Design review of a minibinder against phosphohistidine phosphatase

The target is an Actinomycetota phosphohistidine phosphatase, or possibly one domain of it: MDSRYAWCSTLLVIRQTKAMRFLTIVRHCEAEPGTDDFVRTLTDRGRRQAEEIRTRVLDSERLAKYGPVTALVSSSARTRETYALGFAGTAFVHALETSELIYNGHREVTPYEVLEQLAAIDPVRESLLVIGHFPWIWQLVSELTEEIPEPLVSDYPVGTAVVLAIPEDEQVGLRHYEVAAVYIPTI

The starting design is a 65-residue minibinder: MTLEEALELAEREDDGALMPVPSVEEFERLNAELEASPYRERYRLKLVRRPGPDAPKFQIIIEKR

Structure prediction before any mutation:
């Protein structure tokens, strides 16, 4: 059919509507206090928060539809445990990179440094997950959105996931993005 | 929220907190209050400016040292 061939031959040209990918931004779940910050693990409540994340990660109407992702996870115990309980072993995650460069327990980490690390692992045309720490997690959302989402104006609760919609064919961090979802733990 | 309330939240979670502040001058006063308190050893304040619908908004990040 000539019109179908015209549609087929112009499919590469008619890609005027950019496909979207997603960046999911997660603050680690509730952690035990402790004098050695790097090794603070989750509380019992924090583990339940991570299991709640997992139910959303497995739900096609919630987080599952924003994957699969390459994950960037801070190397601290609490961020790794949040990943292990919430995300590990699911179809949502294709690959995992851990990073000391986004752990802020011994130095200030800026949102720009986090964006550099995301760009370094970016598998092109795949979605991303980052699990990290206050305050840079809040600053990252603030830098990537025109207005910070209302639930986050005065807080970024532990275990909260913010999902941003990003054009598939560009490096993350080049513009402000639409907020696709915000999931706050109920516990 | 007062600075003391925000510091108590940060202490309870062994982490940080956000609080709004109306001006740079008020930030400076609150920072002096922190430096005079027992919390000075564990926390610092950072001022962040955000756009607002009519005027810039200021927020304080309470951050663990």
């Amino acid at each position: 059919m000539d019109s179908r061939y015209a549609w087929c031959s112009t499919l590469l040209v008619i890609r005027q509507t950019k496909a979207m990918r997603f960046l999911t931004i997660v603050r680690h779940c509730e952690a035990e206090p402790g004098t050695d910050d790097f090794v603070r693990t989750l509380t019992d409540r924090g583990r339940r928060q991570a299991e709640e994340i997992r139910t959303r990660v497995l739900d096609s109407e919630r987080l599952a539809k924003y994957g699969p992702v390459t994950a960037l996870v801070s190397s601290s115990a609490r961020t790794r445990e949040t990943y292990a309980l919430g995300f590990a072993g699911t179809a949502f995650v294709h690959a995992l990179e851990t990073s000391e460069l986004i752990y802020n327990g011994h130095r200030e980490v800026t949102p720009y440094e986090v964006l550099e690390q995301l760009a370094a692992i970016d598998p092109v045309r795949e979605s991303l997950l980052v699990i990290g720490h206050f305050p840079w997690i809040w600053q990252l959302v603030s830098e990537l959105t025109e207005e910070i989402p209302e639930p986050l104006v005065s807080d970024y609760p532990v275990g909260t996931a913010v999902v941003l919609a990003i054009p598939e064919d560009e490096q993350v961090g080049l513009r402000h993005y639409e907020v696709a979802a915000v999931y706050i733990p109920t516990i | 929220m007062t600075l003391e309330e925000a510091l108590e939240l940060a202490e309870r979670e062994d982490d940080g907190a956000l609080m709004p502040v109306p001006s740079v001058e008020e930030f400076e006063r609150l920072n002096a209050e922190l430096e005079a308190s027992p919390y000075r050893e564990r926390y610092r304040l950072k001022l962040v400016r955000r756009p607002g619908p009519d005027a810039p908004k200021f927020q304080i990040i309470i951050e663990k040292r």

The site has a basic patch around target Arg27 and Arg40, and a hydrophobic surface formed by target Phe134, Pro135 and Trp138. The starting binder meets the first with loop residues Asp14 and Asp15, and the second with strand residues including Leu18, Val48 and Ile61. Residues not marked as the target's belong to the binder. All structures and binding outcomes here come from computational prediction, not measurement.

Against the starting design, Asp14Glu/Asp15Tyr/Lys46Leu is predicted to lose heavily on binding. The original residues form salt bridges with target Arg40, Arg27 and Glu108, respectively. The variant cannot be placed reliably, perhaps because charge pairs are removed, but no single mutation can be blamed.

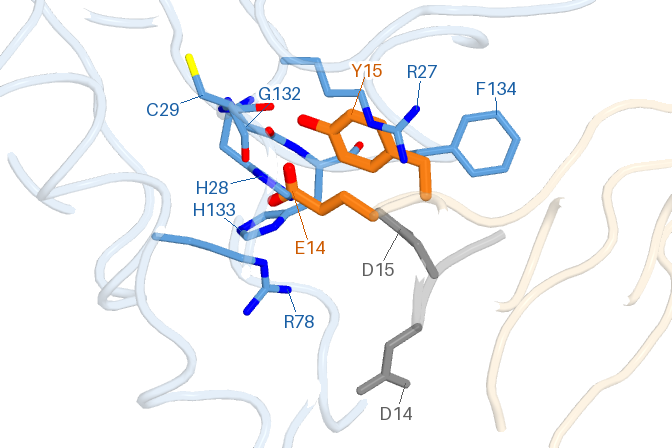
Asp14Glu/Asp15Tyr overlaid on the earlier pose, with old side chains gray, new ones orange, and target residues including Arg27, His28 and Arg78 blue. Each close-up shows one of several predicted models, with close polar atoms joined by dashes; some don't hold up in repeat predictions, and the text doesn't count them.

Leu18Pro is flagged as probably far looser in the model. Leu18, on the first strand, rests against target Phe134, Trp138, Ser154 and Asp155. Proline leaves no dependable pose, plausibly because it offers less hydrophobic reach and disrupts the strand.

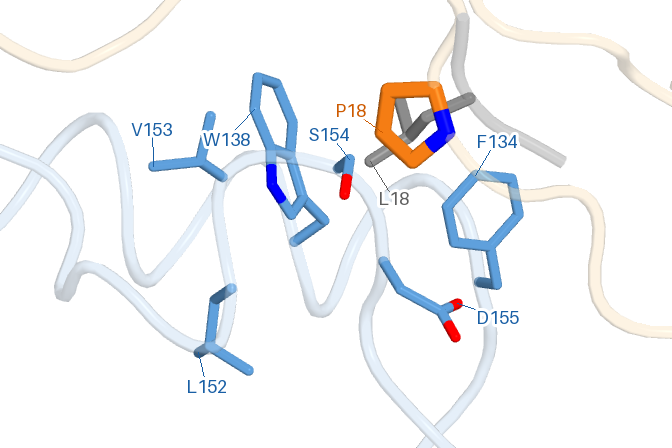
Leu18Pro overlaid on the earlier pose, beside target Phe134 and Trp138.

Variant Asp15Glu/Leu18Pro shows a loss in predicted affinity. The binder sits differently, and neither position keeps a stable contact. Proline is the likelier cause, given its effect alone.

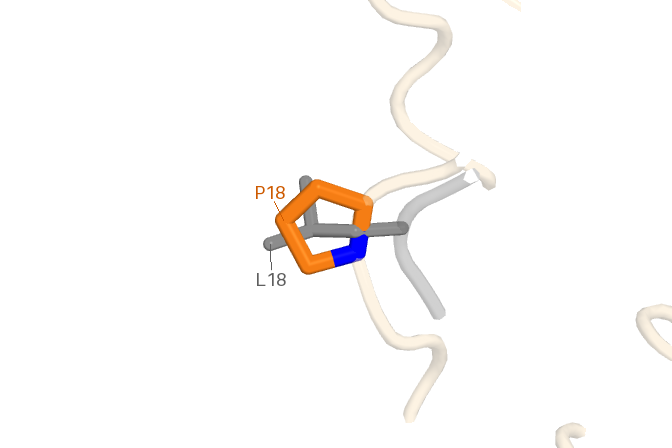
Leu18Pro, with the old binder overlaid on the variant's pose.

Carrying Asp14Tyr, the binder is expected to bind worse. Tyrosine still lies against target Pro33 and Arg40, but the salt bridge and the hydrogen bonds to target Gly34 and Arg40 disappear. A bulky neutral ring may suit this basic neighbourhood less than an acid does.

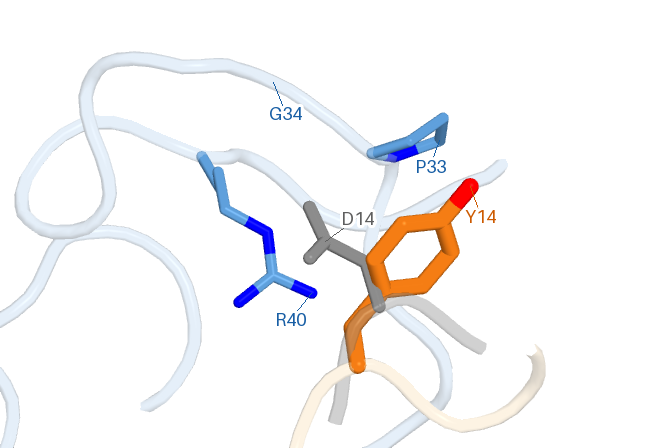
Asp14Tyr with target Pro33, Gly34 and Arg40.

Against the starting design, Asp15Glu is predicted to tie. Aspartate pairs with target Arg27, while the longer glutamate also reaches target Arg40 and Arg78 and hydrogen-bonds to target His28. These added contacts do not explain the tie, and the start remains the working design.

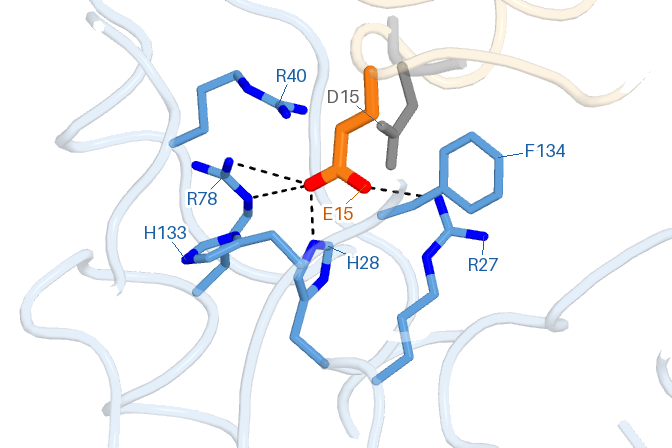
Asp15Glu with target Arg27, His28, Arg40 and Arg78.

Glu13Asp/Asp14Glu/Ala32Arg is modelled as probably tighter and becomes the working design. On the first helix, Glu13 only grazes target Arg40, whereas Asp13 pairs with target Arg27, despite nearing the like-charged target Asp155. Glu14 keeps the old packing without the polar bonds, and position 32, on the second helix, makes no lasting contact either way. Asp15 also gains target Arg40 and Phe134. A better arrangement of acids may be responsible, though this round isolates no mutation.

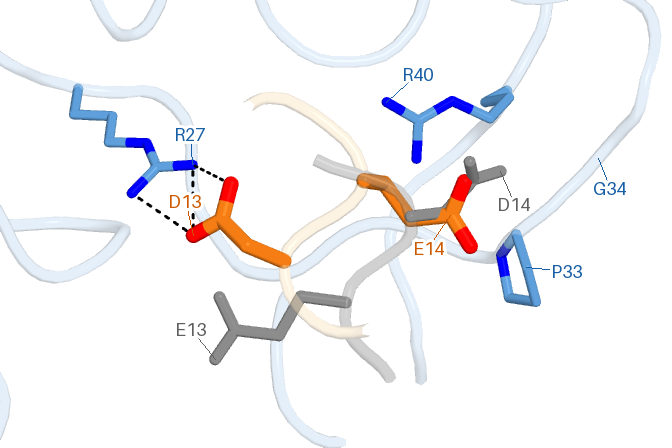
Glu13Asp/Asp14Glu with target Arg27, Pro33 and Arg40.

Variant Asp15Gln/Ala17Ile/Glu63His suffers a large loss in computed affinity and has no trustworthy pose. It removes the charge pairing with target Arg27, Arg40 and Arg78, enlarges a residue that skims target Phe134, and replaces one lying against target Pro135. Any of these could contribute.

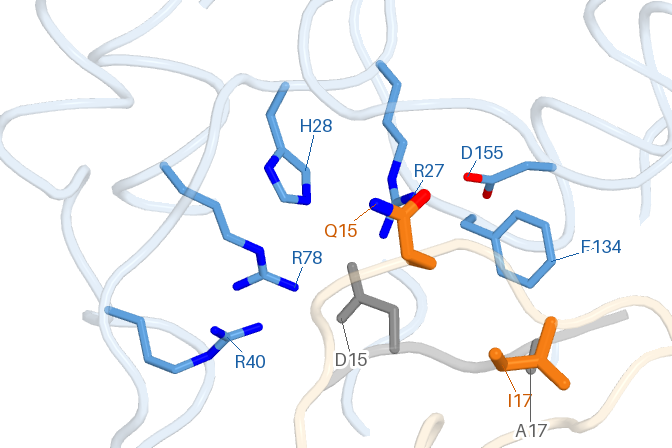
Asp15Gln/Ala17Ile overlaid on the earlier pose, near target Arg27, Arg78 and Phe134.

Carrying Leu18Gln/Ile61Glu, the binder is predicted to bind far worse. Leu18 and third-strand Ile61 together cover target Phe134, Pro135 and Trp138. Their replacements hold no stable contacts and the pose changes, suggesting that polar side chains suit this surface poorly.

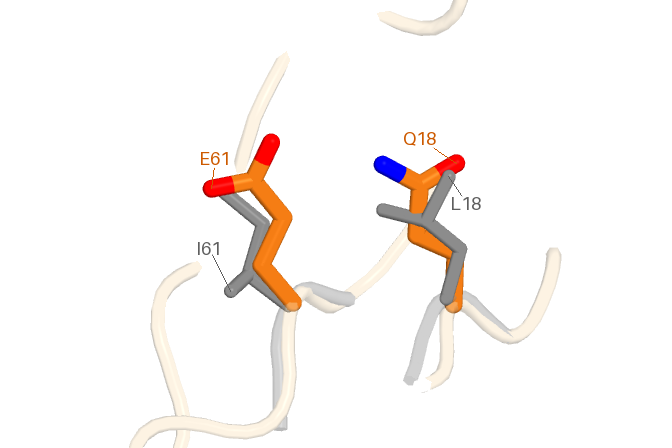
Leu18Gln/Ile61Glu, with the old binder overlaid on the variant's pose.

Against the working design, Asp15Glu now likely wins on predicted binding and is carried forward. Glutamate keeps target Arg27, His28, Arg78 and Phe134, and adds hydrogen bonds to target His133 and the Phe134 backbone. It gives up target Arg40 but escapes the like charge of target Asp37. Since the same mutation tied earlier, its value appears to depend on the surrounding binder sequence.

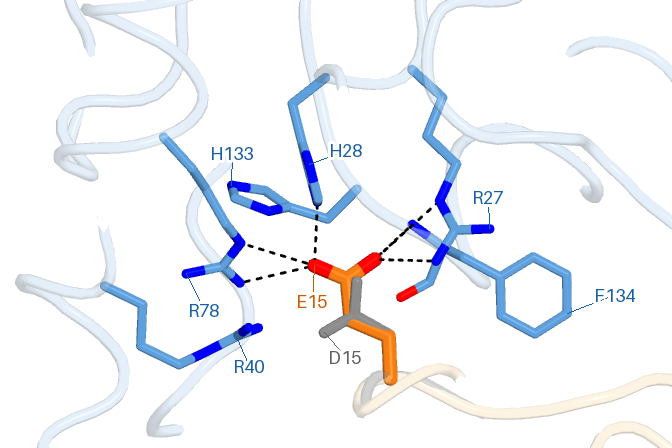
Asp15Glu with target Arg27, His28, Arg78, His133 and Phe134.

Glu14Lys/Ala17Leu/Leu18Phe is flagged as probably much looser in the model, with no reliable placement. Lysine reverses a charge beside target Arg40, while the larger residues at 17 and 18 may crowd target Phe134. These effects cannot be separated.

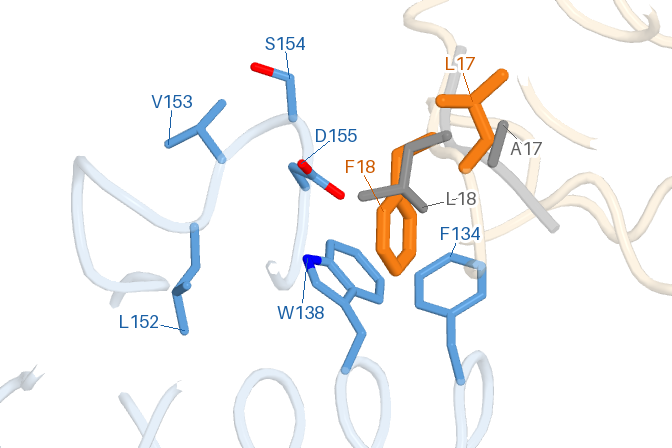
Ala17Leu/Leu18Phe overlaid on the earlier pose, near target Phe134 and Trp138.

Variant Leu9Lys/Gln59Thr gives a gain in predicted affinity and becomes the working design. Where Leu9 has no regular partner, Lys9 reaches from the first helix to pair with target Asp155. Thr59 stays against target Trp138 but lacks glutamine's hydrogen bond to the target Val153 backbone. Elsewhere, Pro20 meets target Ser154, Arg50 bonds to the target Ser142 backbone, and Glu15 regains target Arg40 while losing its newest hydrogen bonds. The added salt bridges may help, but neither mutation is tested alone.

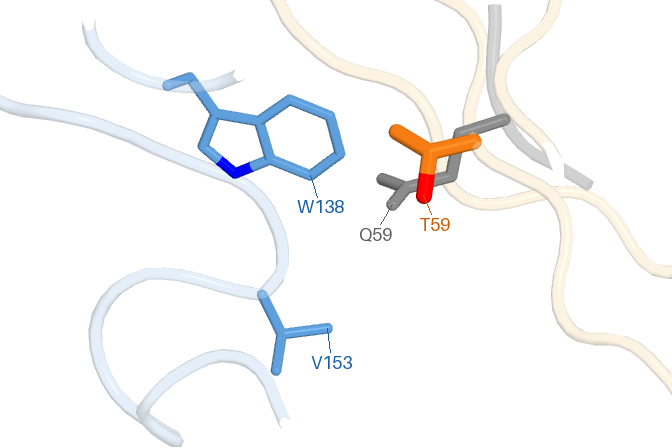
Gln59Thr with target Trp138 and Val153.

Carrying Glu15Leu/Gly16Asp/Pro20Tyr, the binder is expected to bind far worse, and its pose is uncertain. Leucine cannot reproduce Glu15's salt bridges with the target arginines. The other mutations add charge beside target Phe134 and bulk beside target Ser154, which may compound the loss.

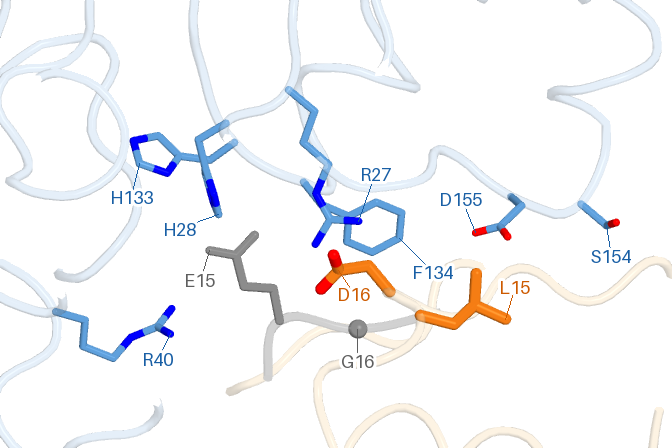
Glu15Leu/Gly16Asp overlaid on the earlier pose, near target Arg27, Arg40 and Phe134.

Against the working design, Lys9Arg/Asp13Gln loses heavily on predicted binding. Arg9 preserves the salt bridge to target Asp155, but Gln13 only brushes target Arg27, the aspartate's charge partner. That broken pair is the more visible explanation, although Arg9 may contribute.

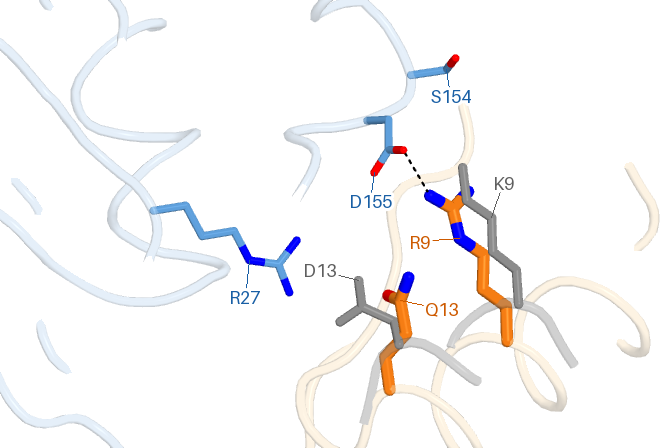
Lys9Arg/Asp13Gln with target Arg27, Ser154 and Asp155.

Asp13Trp/Ala17Val/Arg50Asn is modelled as probably far looser, with no settled pose. Besides removing an acid from target Arg27 and enlarging position 17, it shortens second-strand Arg50, which hydrogen-bonds to the backbone of target Ser142, Thr145 and Glu146. Asparagine probably cannot span that distance, though its share of the loss is unknown.

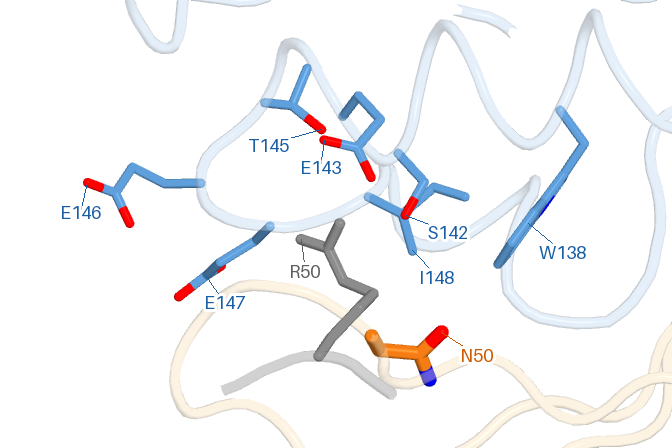
Arg50Asn with target Ser142, Thr145, Glu146 and Ile148.

Variant Glu14Asp/Arg44Ser shows essentially no change in computed affinity and is not kept. Asp14 exchanges packing against target Pro33 for a salt bridge with target Arg40, and Ser44 drops a marginal contact with target Glu108. Either acid seems acceptable at 14.

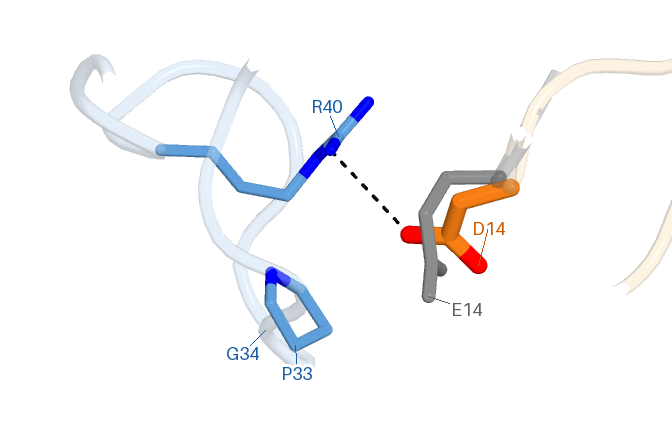
Glu14Asp with target Pro33, Gly34 and Arg40.

Carrying Asp13Glu, the binder is predicted to bind worse. The charge is unchanged, yet the salt bridge to target Arg27 fades to a glancing contact. The shorter aspartate apparently positions its carboxylate better.

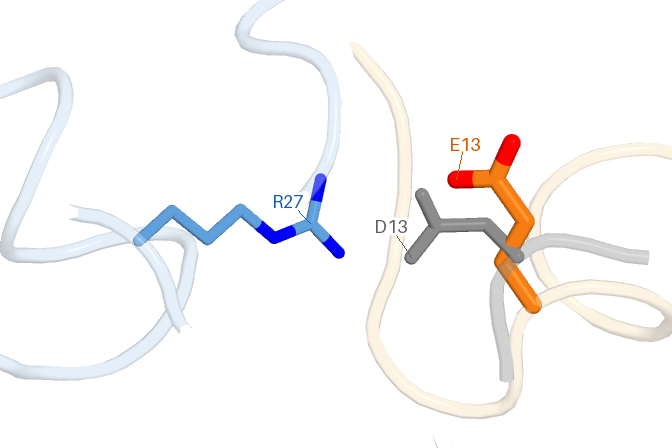
Asp13Glu with target Arg27.

Against the working design, Glu15Asn is predicted to lose by a wide margin. Asparagine retains none of glutamate's contacts with target Arg27, His28, Arg40, Arg78 and Phe134, and a new pairing of Glu14 with target Arg40 does not compensate. Because the similarly sized aspartate serves in earlier designs, the missing charge is probably the main cause.

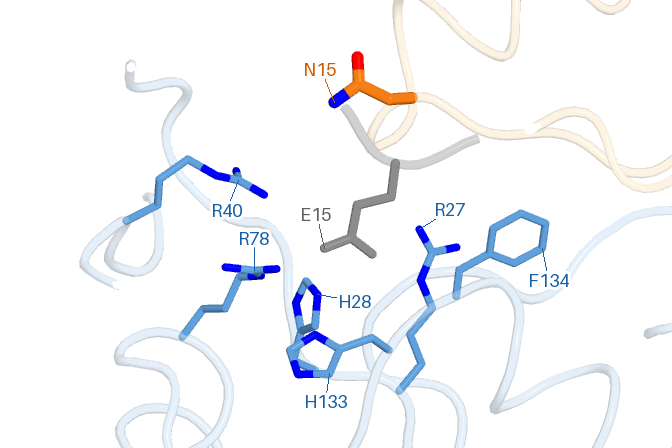
Glu15Asn with target Arg27, His28, Arg40 and Arg78.

The best design carries Leu9Lys/Glu13Asp/Asp14Glu/Asp15Glu/Ala32Arg/Gln59Thr, has a confidently modelled interface, and is predicted to bind far better than the start: MTLEEALEKAERDEEGALMPVPSVEEFERLNRELEASPYRERYRLKLVRRPGPDAPKFTIIIEKR

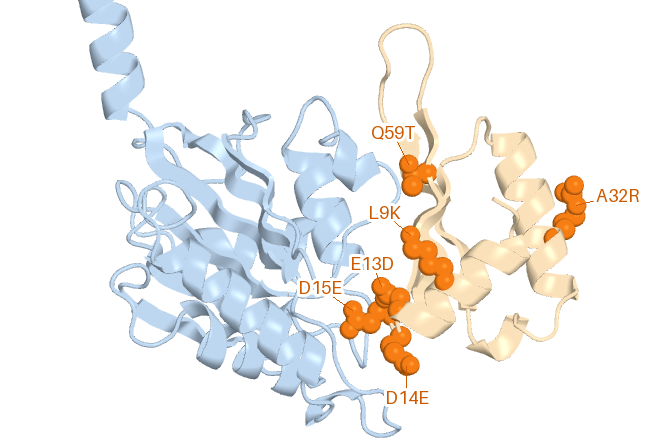
The final complex, with the target pale blue, the binder pale orange, and side chains that differ from the start as orange spheres.

The predictions favor acids facing the target's basic patch: aspartate at 13 for target Arg27, together with glutamate at 15 for target Arg27, His28, Arg40 and Arg78. Position 14 appears to take either acid. Over target Phe134, Pro135 and Trp138, they favor aliphatic side chains, Leu18 and Ile61, with Val48 and Thr59 alongside. Around these, the best model uses long basic residues, with Lys9 at target Asp155, Lys46 at target Glu108 and Arg50 at the backbone near target Ser142, although none is tested alone.

The predictions argue most directly against asparagine at 15, proline at 18, tyrosine at 14 and glutamate at 13. Every variant that neutralizes 13 or 15, enlarges Ala17, or makes 18 and 61 polar also fares far worse in the model, though most of that evidence comes from combined mutations.